# A nanobody against a YjgF-family protein, change by change

A tryptophan at the very end of the target chain is the landmark of this site, lying near a cluster of glutamates. The target is a putative translation initiation inhibitor of the YjgF family from Saliniramus, and the binder is a nanobody. All structures and binding effects described here are computed, not measured.

Target sequence: MRRFITTTQSPEAEFGFARAVIQDPFVFLSCVYGYDPESMTMPEDVTQQTCNCWDSIAATLQGAESALEEIVKARICVTDPAYGEPVLDACARRMAEILPASTLMVVSGLMRPEMKVGIEVTAMWSLAREW

Starting nanobody: QVQLVETGGGLVQAGGSLRLSCAASGNSISNMRLGWFRQAPGKQRELVAAISSLGDTYYADSVKGRFTISRDNTKGSVYLQMNSLKPEDTAVYYCAAKAFYEDGSTETYWGRGTQVTVSS

Structure prediction before any mutation:
Amino acid sequence: MRRFITTTQSPEAEFGFARAVIQDPFVFLSCVYGYDPESMTMPEDVTQQTCNCWDSIAATLQGAESALEEIVKARICVTDPAYGEPVLDACARRMAEILPASTLMVVSGLMRPEMKVGIEVTAMWSLAREW
Amino acid sequence: QVQLVETGGGLVQAGGSLRLSCAASGNSISNMRLGWFRQAPGKQRELVAAISSLGDTYYADSVKGRFTISRDNTKGSVYLQMNSLKPEDTAVYYCAAKAFYEDGSTETYWGRGTQVTVSS
Repeated sequence: MRRFITTTQSPEAEFGFARAVIQDPFVFLSCVYGYDPESMTMPEDVTQQTCNCWDSIAATLQGAESALEEIVKARICVTDPAYGEPVLDACARRMAEILPASTLMVVSGLMRPEMKVGIEVTAMWSLAREW
Repeated sequence: QVQLVETGGGLVQAGGSLRLSCAASGNSISNMRLGWFRQAPGKQRELVAAISSLGDTYYADSVKGRFTISRDNTKGSVYLQMNSLKPEDTAVYYCAAKAFYEDGSTETYWGRGTQVTVSS
């Protein structure tokens, strides 16, 4: 059975997409951006945007009865090649023991000029023996 | 903190049935993934069955069609109905609960185990 996670943010409902789609054994997350979850402001520093992305991903996964360790695929978009290394460094702190299949790509832009990074992940319900 | 206590183990003849129960105390397990593991002497512990907080289930291939996992969130319990038991099902059976935290981490609580012995 397919299930959906939505947030109180209006863009998902307005544009016809969910925060996440749960289709056993997978959890598909829509791309997240680096907004501070409390103030909804975008920090200037790309590393802070990246940390905010991962915090949002972690919280969404909790709602899907999943965790960072269950991520199998990550797609990372940055808007400038200069952001590549600092974003990869920040992502490595969250992905080091997970080892998902990862792609980083440089894109011409995201929906707003202050957005420097976007992260999309897919998780898989883990039946690993190392609960 | 969650404490898990298994009951219902024992000696049974091949082809028989047993029902394992696991009672939780402490924090609620209603939002946790619950499971049964087993460990036979000289073998690695293996996942036997799991059930999500939403009722999705997993079974190891060796027990499919014979074992049924269920949960009662009101009582804070998880169960394993074991039918058509075989000597190779002989093991210590452990209840487990996996919590999922907002920071993306997990924690697993384990029971002490209950012995199941299937005689031929």

Numbering runs sequentially along each chain and follows no antibody scheme. At the start, the target's Trp131 sits among the binder's Arg33, Phe37, Ala96, Lys98, Thr108 and Trp110. Arg33 and Lys98 also form salt bridges with the target's Glu70 and Glu69, respectively. CDR2 faces target residues Arg3, Glu65, Trp125 and Leu127, while CDR3 runs along the stretch from Ala59 to Glu69.

## Y58L

The binder's Tyr58, in CDR2, rests against the target's Leu127. With leucine in its place, predicted affinity is higher, and this design becomes the running best. Leu58 touches both Leu127 and Trp125, and the binder's Ala50 and Asp56 gain contacts with the target's Trp125 and Asp24, respectively. The smaller side chain probably lets CDR2 settle closer to this hydrophobic patch.

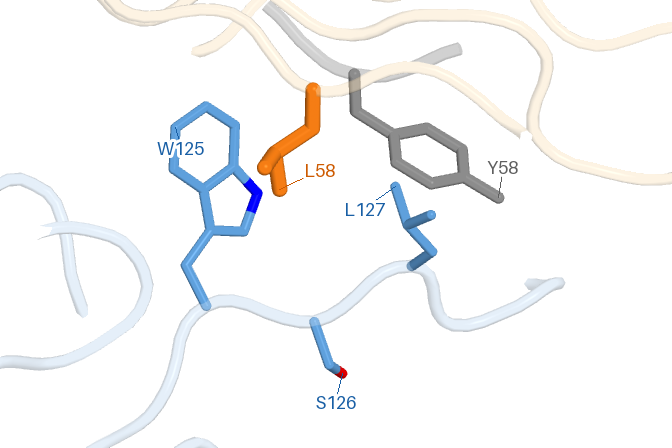
Y58L beside Trp125, Ser126 and Leu127, with the old side chain in gray, the new one in orange and target residues in blue. Only one of the repeated predictions is pictured each time, with dashes for its possible hydrogen bonds; the description keeps to bonds found in a majority of the models.

## A50L

Ala50 of CDR2, which lies against the target's Trp125 and Trp131, grows to leucine. The calculation disfavors the change. Leucine reaches the same tryptophans and nothing more, so its extra bulk may only crowd a space that a methyl group already fills.

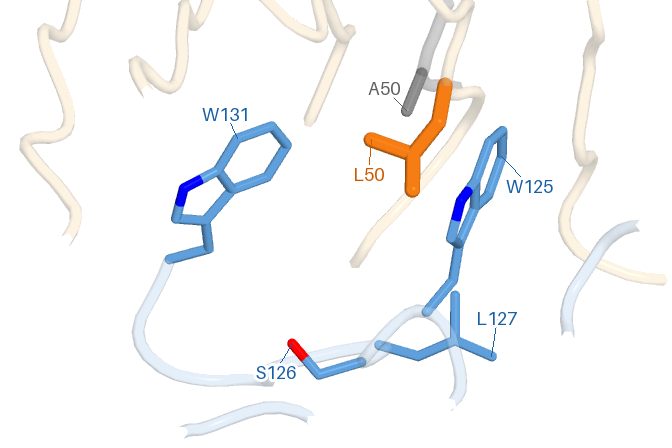
A50L with the target's Trp125, Leu127 and Trp131.

## G35W

Tryptophan replaces Gly35 of CDR1, which only grazes the target's Trp131. This design is a poorer predicted binder than the running best. The new ring reaches the target's Leu127, but the binder's Arg33 and Phe37 lose their packing against Trp131, and Arg33 loses its salt bridge to Glu70. The glycine seems to leave room that the target's own tryptophan needs.

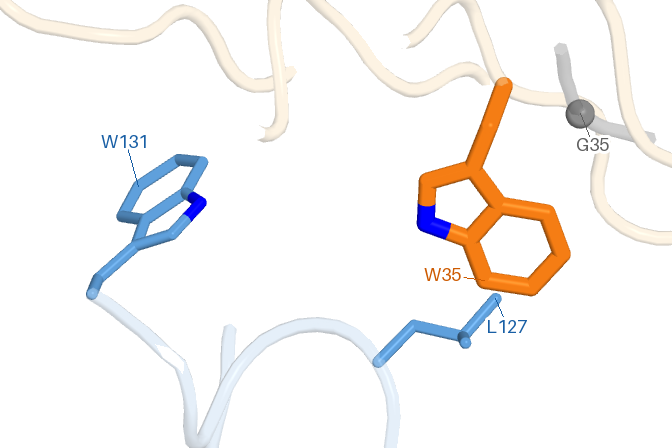
G35W near the target's Leu127 and Trp131.

## S53G/F100R/E102Y

In CDR2, Ser53 hydrogen-bonds to the target's Glu65 through both backbone and side chain. In CDR3, Phe100 lies along target residues Glu65 to Ala67, its backbone bonded to Gln62, and Glu102 touches Ala59. Changing all three is predicted to diminish binding greatly. The nanobody can no longer be placed reliably on the target. Losing the serine hydroxyl or the phenyl ring could be costly, but the effects cannot be separated.

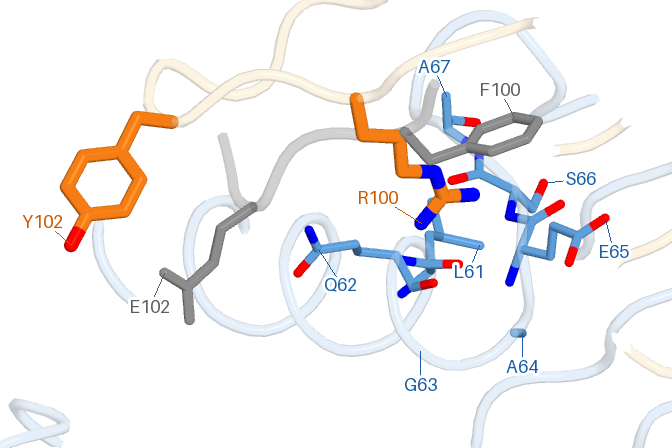
F100R and E102Y, laid onto the earlier design's pose, beside target residues Leu61 to Ala67.

## L58Y/A97M

The binder's Leu58, against the target's Trp125 and Leu127, reverts to tyrosine, while Ala97 of CDR3, marginally in contact with Trp131, becomes methionine. Predicted affinity is lower. Tyr58 touches Leu127 and Ala128 but misses Trp125, and Met97 adds no real contact. Given the first design, the reversion could explain this, though the methionine's share is unknown.

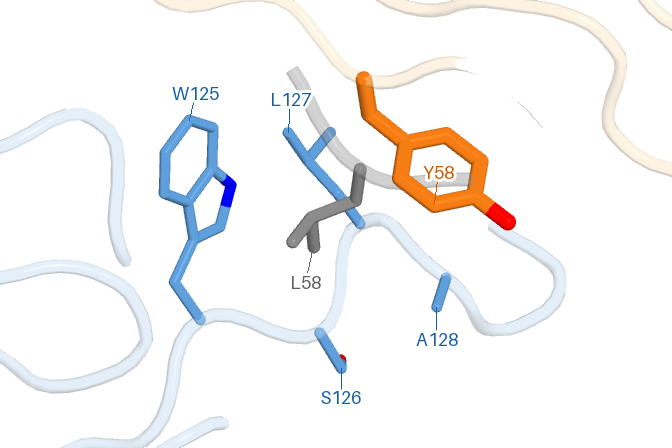
L58Y with target residues Trp125 to Ala128.

## L54Y

Leu54 in CDR2 leans on the target's Arg3. Tyrosine here is favored by the calculation and joins the running best. Its partner is still Arg3, so the contacts alone do not explain the gain. An aromatic ring may suit the flat, positively charged guanidinium group better than an aliphatic chain does.

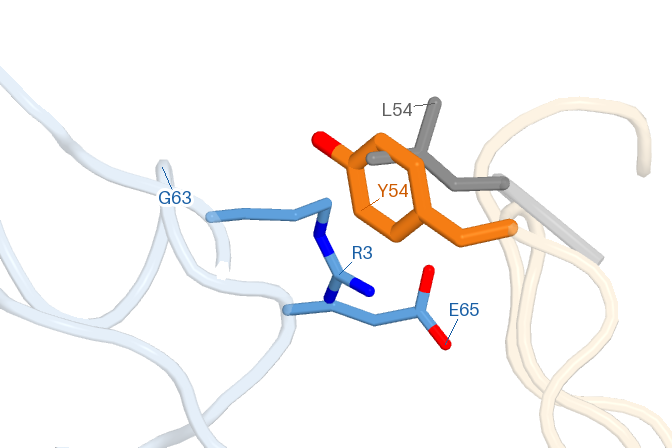
L54Y with the target's Arg3, Gly63 and Glu65.

## S52N/Y101R

Ser52 of CDR2, which touches the target's Trp125, becomes asparagine, and Tyr101 of CDR3, which skims Ala58 and Gln62, becomes arginine. The result is a better predicted binder, and both changes are carried forward. Each position keeps its partners. Elsewhere, the binder's Phe100 gains packing against Gln62 and its Thr106 loses a hydrogen bond to Glu69. Arginine might complement this acidic surface, but neither change can be credited alone.

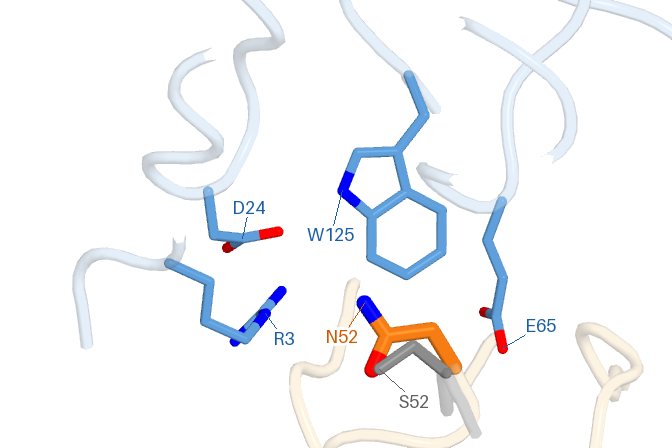
S52N among the target's Arg3, Asp24, Glu65 and Trp125.

## G104N

Gly104 in CDR3 makes a main-chain hydrogen bond with the backbone of the target's Leu68. With asparagine here, predicted affinity is much lower. Asn104 touches the target's Ala58 and the backbone bond is gone. New polar contacts, from the binder's Lys98 to Glu70 and Thr106 to Glu69, do not compensate. Glycine probably allows a close approach, or a backbone conformation, that a side chain hinders.

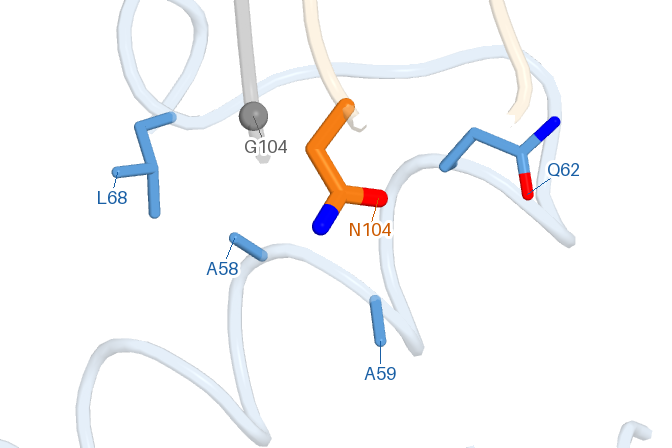
G104N with the target's Ala58, Ala59, Gln62 and Leu68.

## Y59W/G104Y

Tyr59 of CDR2, at the fringe of the target's Leu127, becomes tryptophan, and Gly104, the backbone partner of Leu68, becomes tyrosine. The calculation strongly disfavors the pair. Trp59 stays peripheral, although its neighbor Leu58 loses contact with Leu127. Tyr104 spreads over the target's Ala58, Ala59 and Gln62 but lacks the bond to Leu68, which suggests that added packing is a poor substitute for it.

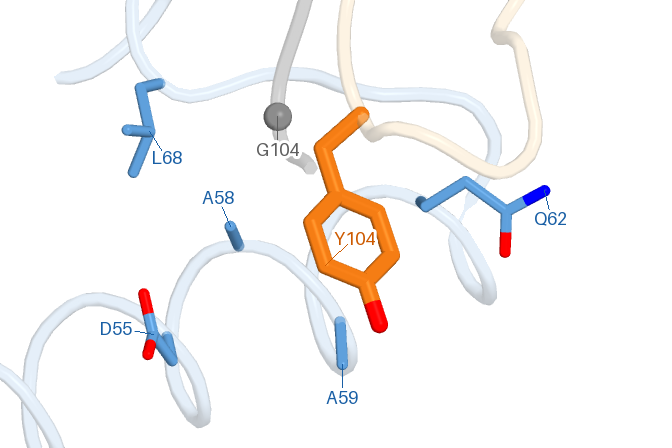
G104Y with the target's Ala58, Ala59, Gln62 and Leu68.

## L58T

In the running best, the binder's Leu58 spans the target's Trp125, Ser126 and Leu127. Threonine at this position makes a far poorer predicted binder. It retains only Leu127, and the binder's Ala50 comes away from Trp131. A short, partly polar side chain apparently cannot cover the patch.

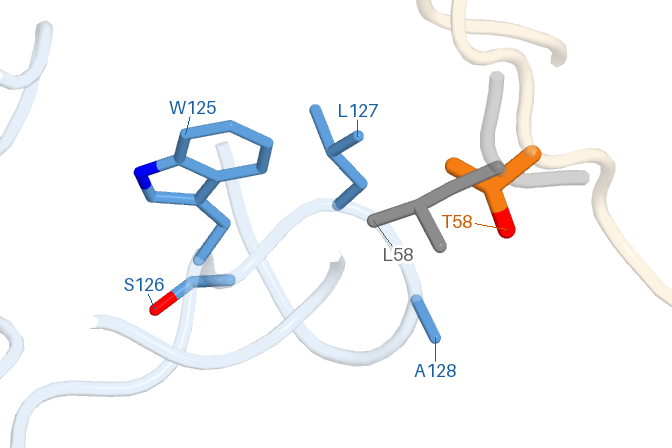
L58T beside target residues Trp125 to Ala128.

## Y59I/G104S

Isoleucine replaces the binder's Tyr59, which hardly meets the target's Leu127, and serine replaces Gly104, bonded to Leu68. Together they are predicted to diminish binding sharply. Ile59 remains at the margin, while Ser104 touches Leu68 without the backbone hydrogen bond. Even a small side chain seems too much here, although a cost from isoleucine cannot be excluded.

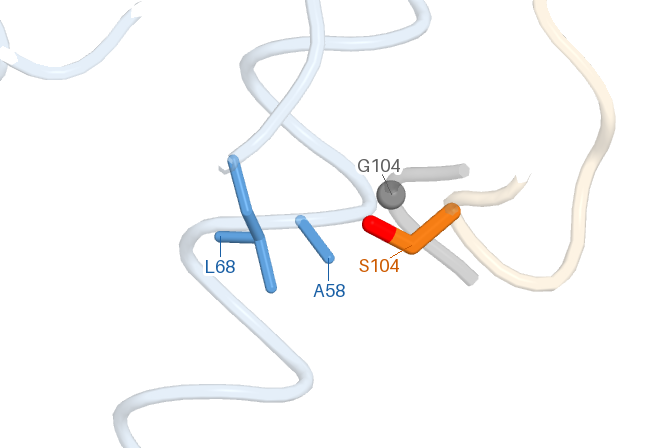
G104S with the target's Ala58 and Leu68.

## Y54F/D56S/G104P

The binder's Tyr54 rests on the target's Arg3, Asp56 forms a salt bridge with that arginine while lying against Asp24, and Gly104 pairs with Leu68. With phenylalanine, serine and proline in their places, predicted affinity is far lower. No dependable model of the complex emerges. Proline is a plausible culprit, since it restricts the backbone and has no amide hydrogen to donate, but the other changes may contribute.

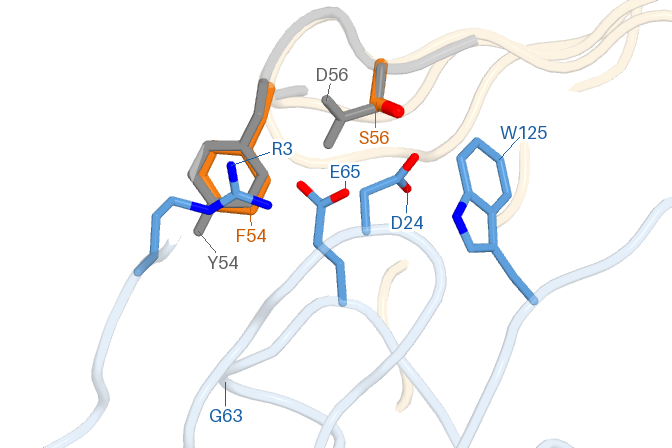
Y54F and D56S, superimposed on the earlier design's pose, near the target's Arg3, Asp24, Glu65 and Trp125.

## L58W

Tryptophan takes the place of the binder's Leu58, which covers target residues Trp125 to Leu127. This change is disfavored by the calculation. The indole finds no consistent contact with the target. Taken with tyrosine and threonine, this suggests a position suited to a medium-sized aliphatic side chain.

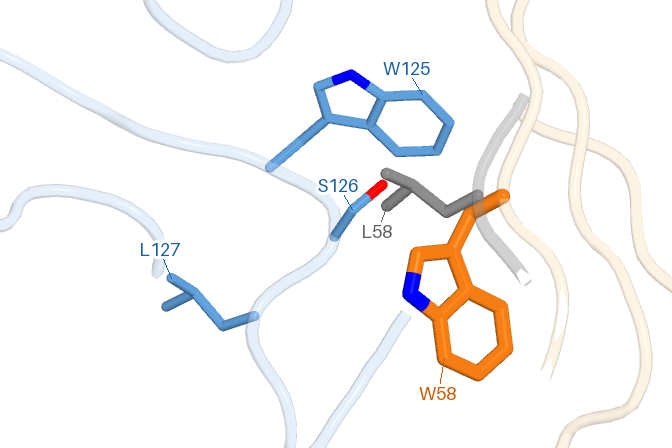
L58W with the target's Trp125, Ser126 and Leu127.

## L34E

Leu34 of CDR1, which scarcely touches the target's Trp131, becomes glutamate. The design is a much poorer predicted binder, and its placement on the target is uncertain. This position normally points into the nanobody core, so a buried charge may disturb the support for neighboring Arg33.

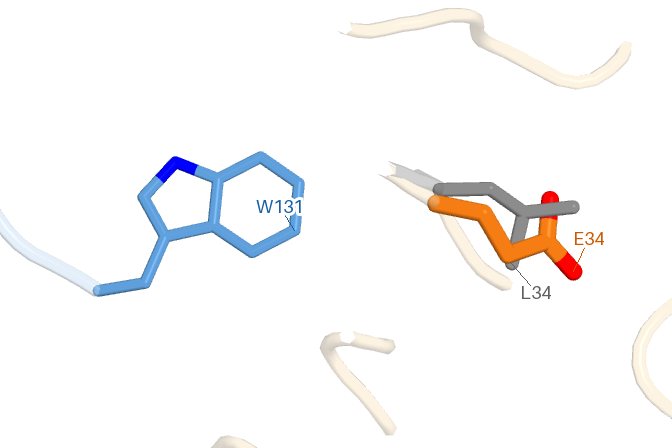
L34E, overlaid on the earlier design's pose, with the target's Trp131.

## Y59R/F100Y

The binder's Tyr59, just brushing the target's Leu127, becomes arginine, and Phe100, lying on Gln62 and Glu65 to Ala67, gains a hydroxyl. Predicted affinity is much lower. Arg59 stays at the edge, and Tyr100 keeps the backbone bond to Gln62 and most of the packing, losing only that against Gln62. So small a difference does not readily explain the drop. The hydroxyl may be poorly accommodated, or the arginine may be responsible.

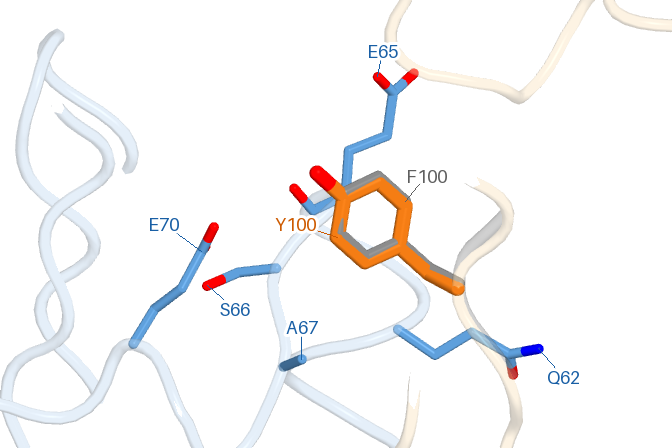
F100Y with the target's Gln62, Glu65, Ser66, Ala67 and Glu70.

## D56F/Y59T/R101K

The binder's Asp56, salt-bridged to the target's Arg3 but close to the like-charged Asp24, becomes phenylalanine. Tyr59, at the edge of Leu127, becomes threonine, and Arg101, at the edge of Ala58 and Gln62, becomes lysine. The combination is predicted to boost binding and becomes the running best.

Phe56 lies against the target's Asp24, Pro25 and Trp125, while Thr59 and Lys101 remain peripheral. The binder's Asn52 gains a hydrogen bond to Asp24, and its Arg33 and Lys98 both bond to the backbone of Trp131. Relieving charge repulsion and adding nonpolar contact plausibly outweigh the lost salt bridge, although D56F is never tested alone.

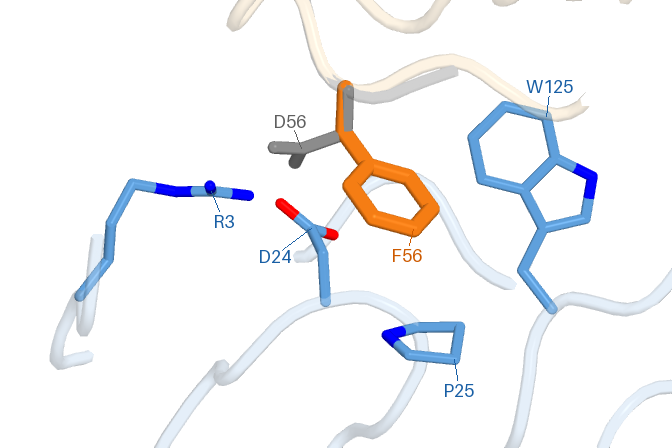
D56F among the target's Arg3, Asp24, Pro25 and Trp125.

## S52N/L54Y/D56F/Y58L/Y59T/Y101K together

That design is the best overall. It carries these six changes from the starting nanobody, its predicted affinity is far higher, and its interface is modelled with confidence.

Final sequence: QVQLVETGGGLVQAGGSLRLSCAASGNSISNMRLGWFRQAPGKQRELVAAINSYGFTLTADSVKGRFTISRDNTKGSVYLQMNSLKPEDTAVYYCAAKAFKEDGSTETYWGRGTQVTVSS

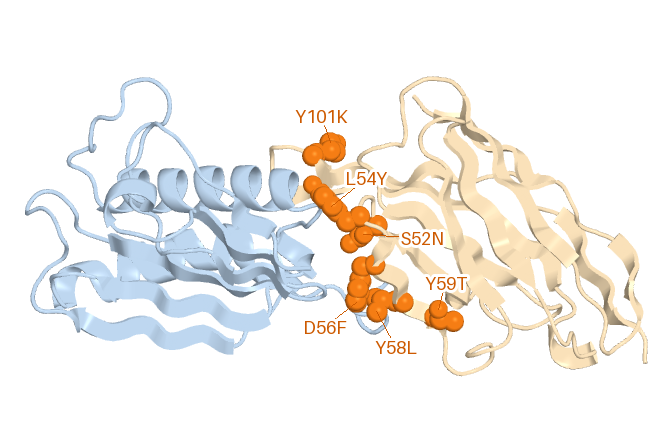
The whole final complex, with the target in pale blue, the binder in pale orange and side chains that differ from the start as orange spheres.

## What this target wants from a binder

The predictions favor an open cradle for the target's Trp131, lined by the binder's Phe37, Leu47 and Ala96, with small residues at 35 and 50. Positively charged Arg33 and Lys98 complete it while pairing with the target's Glu70 and Glu69.

In CDR2, they favor leucine at 58 over the target's Trp125 and Leu127, and tyrosine at 54 against Arg3, with Ser53 retained opposite Glu65. Phenylalanine at 56 and asparagine at 52 appear to suit the surface around Asp24, though each arrives with other changes. In CDR3, the preferred designs keep phenylalanine at 100 and glycine at 104, whose backbone pairs with the target's Leu68. Binder positions 59 and 101 make little direct contact.

The calculations argue against crowding the tryptophan cradle, putting an aromatic or short polar residue at 58, placing a negative charge at 34, or giving position 104 a side chain.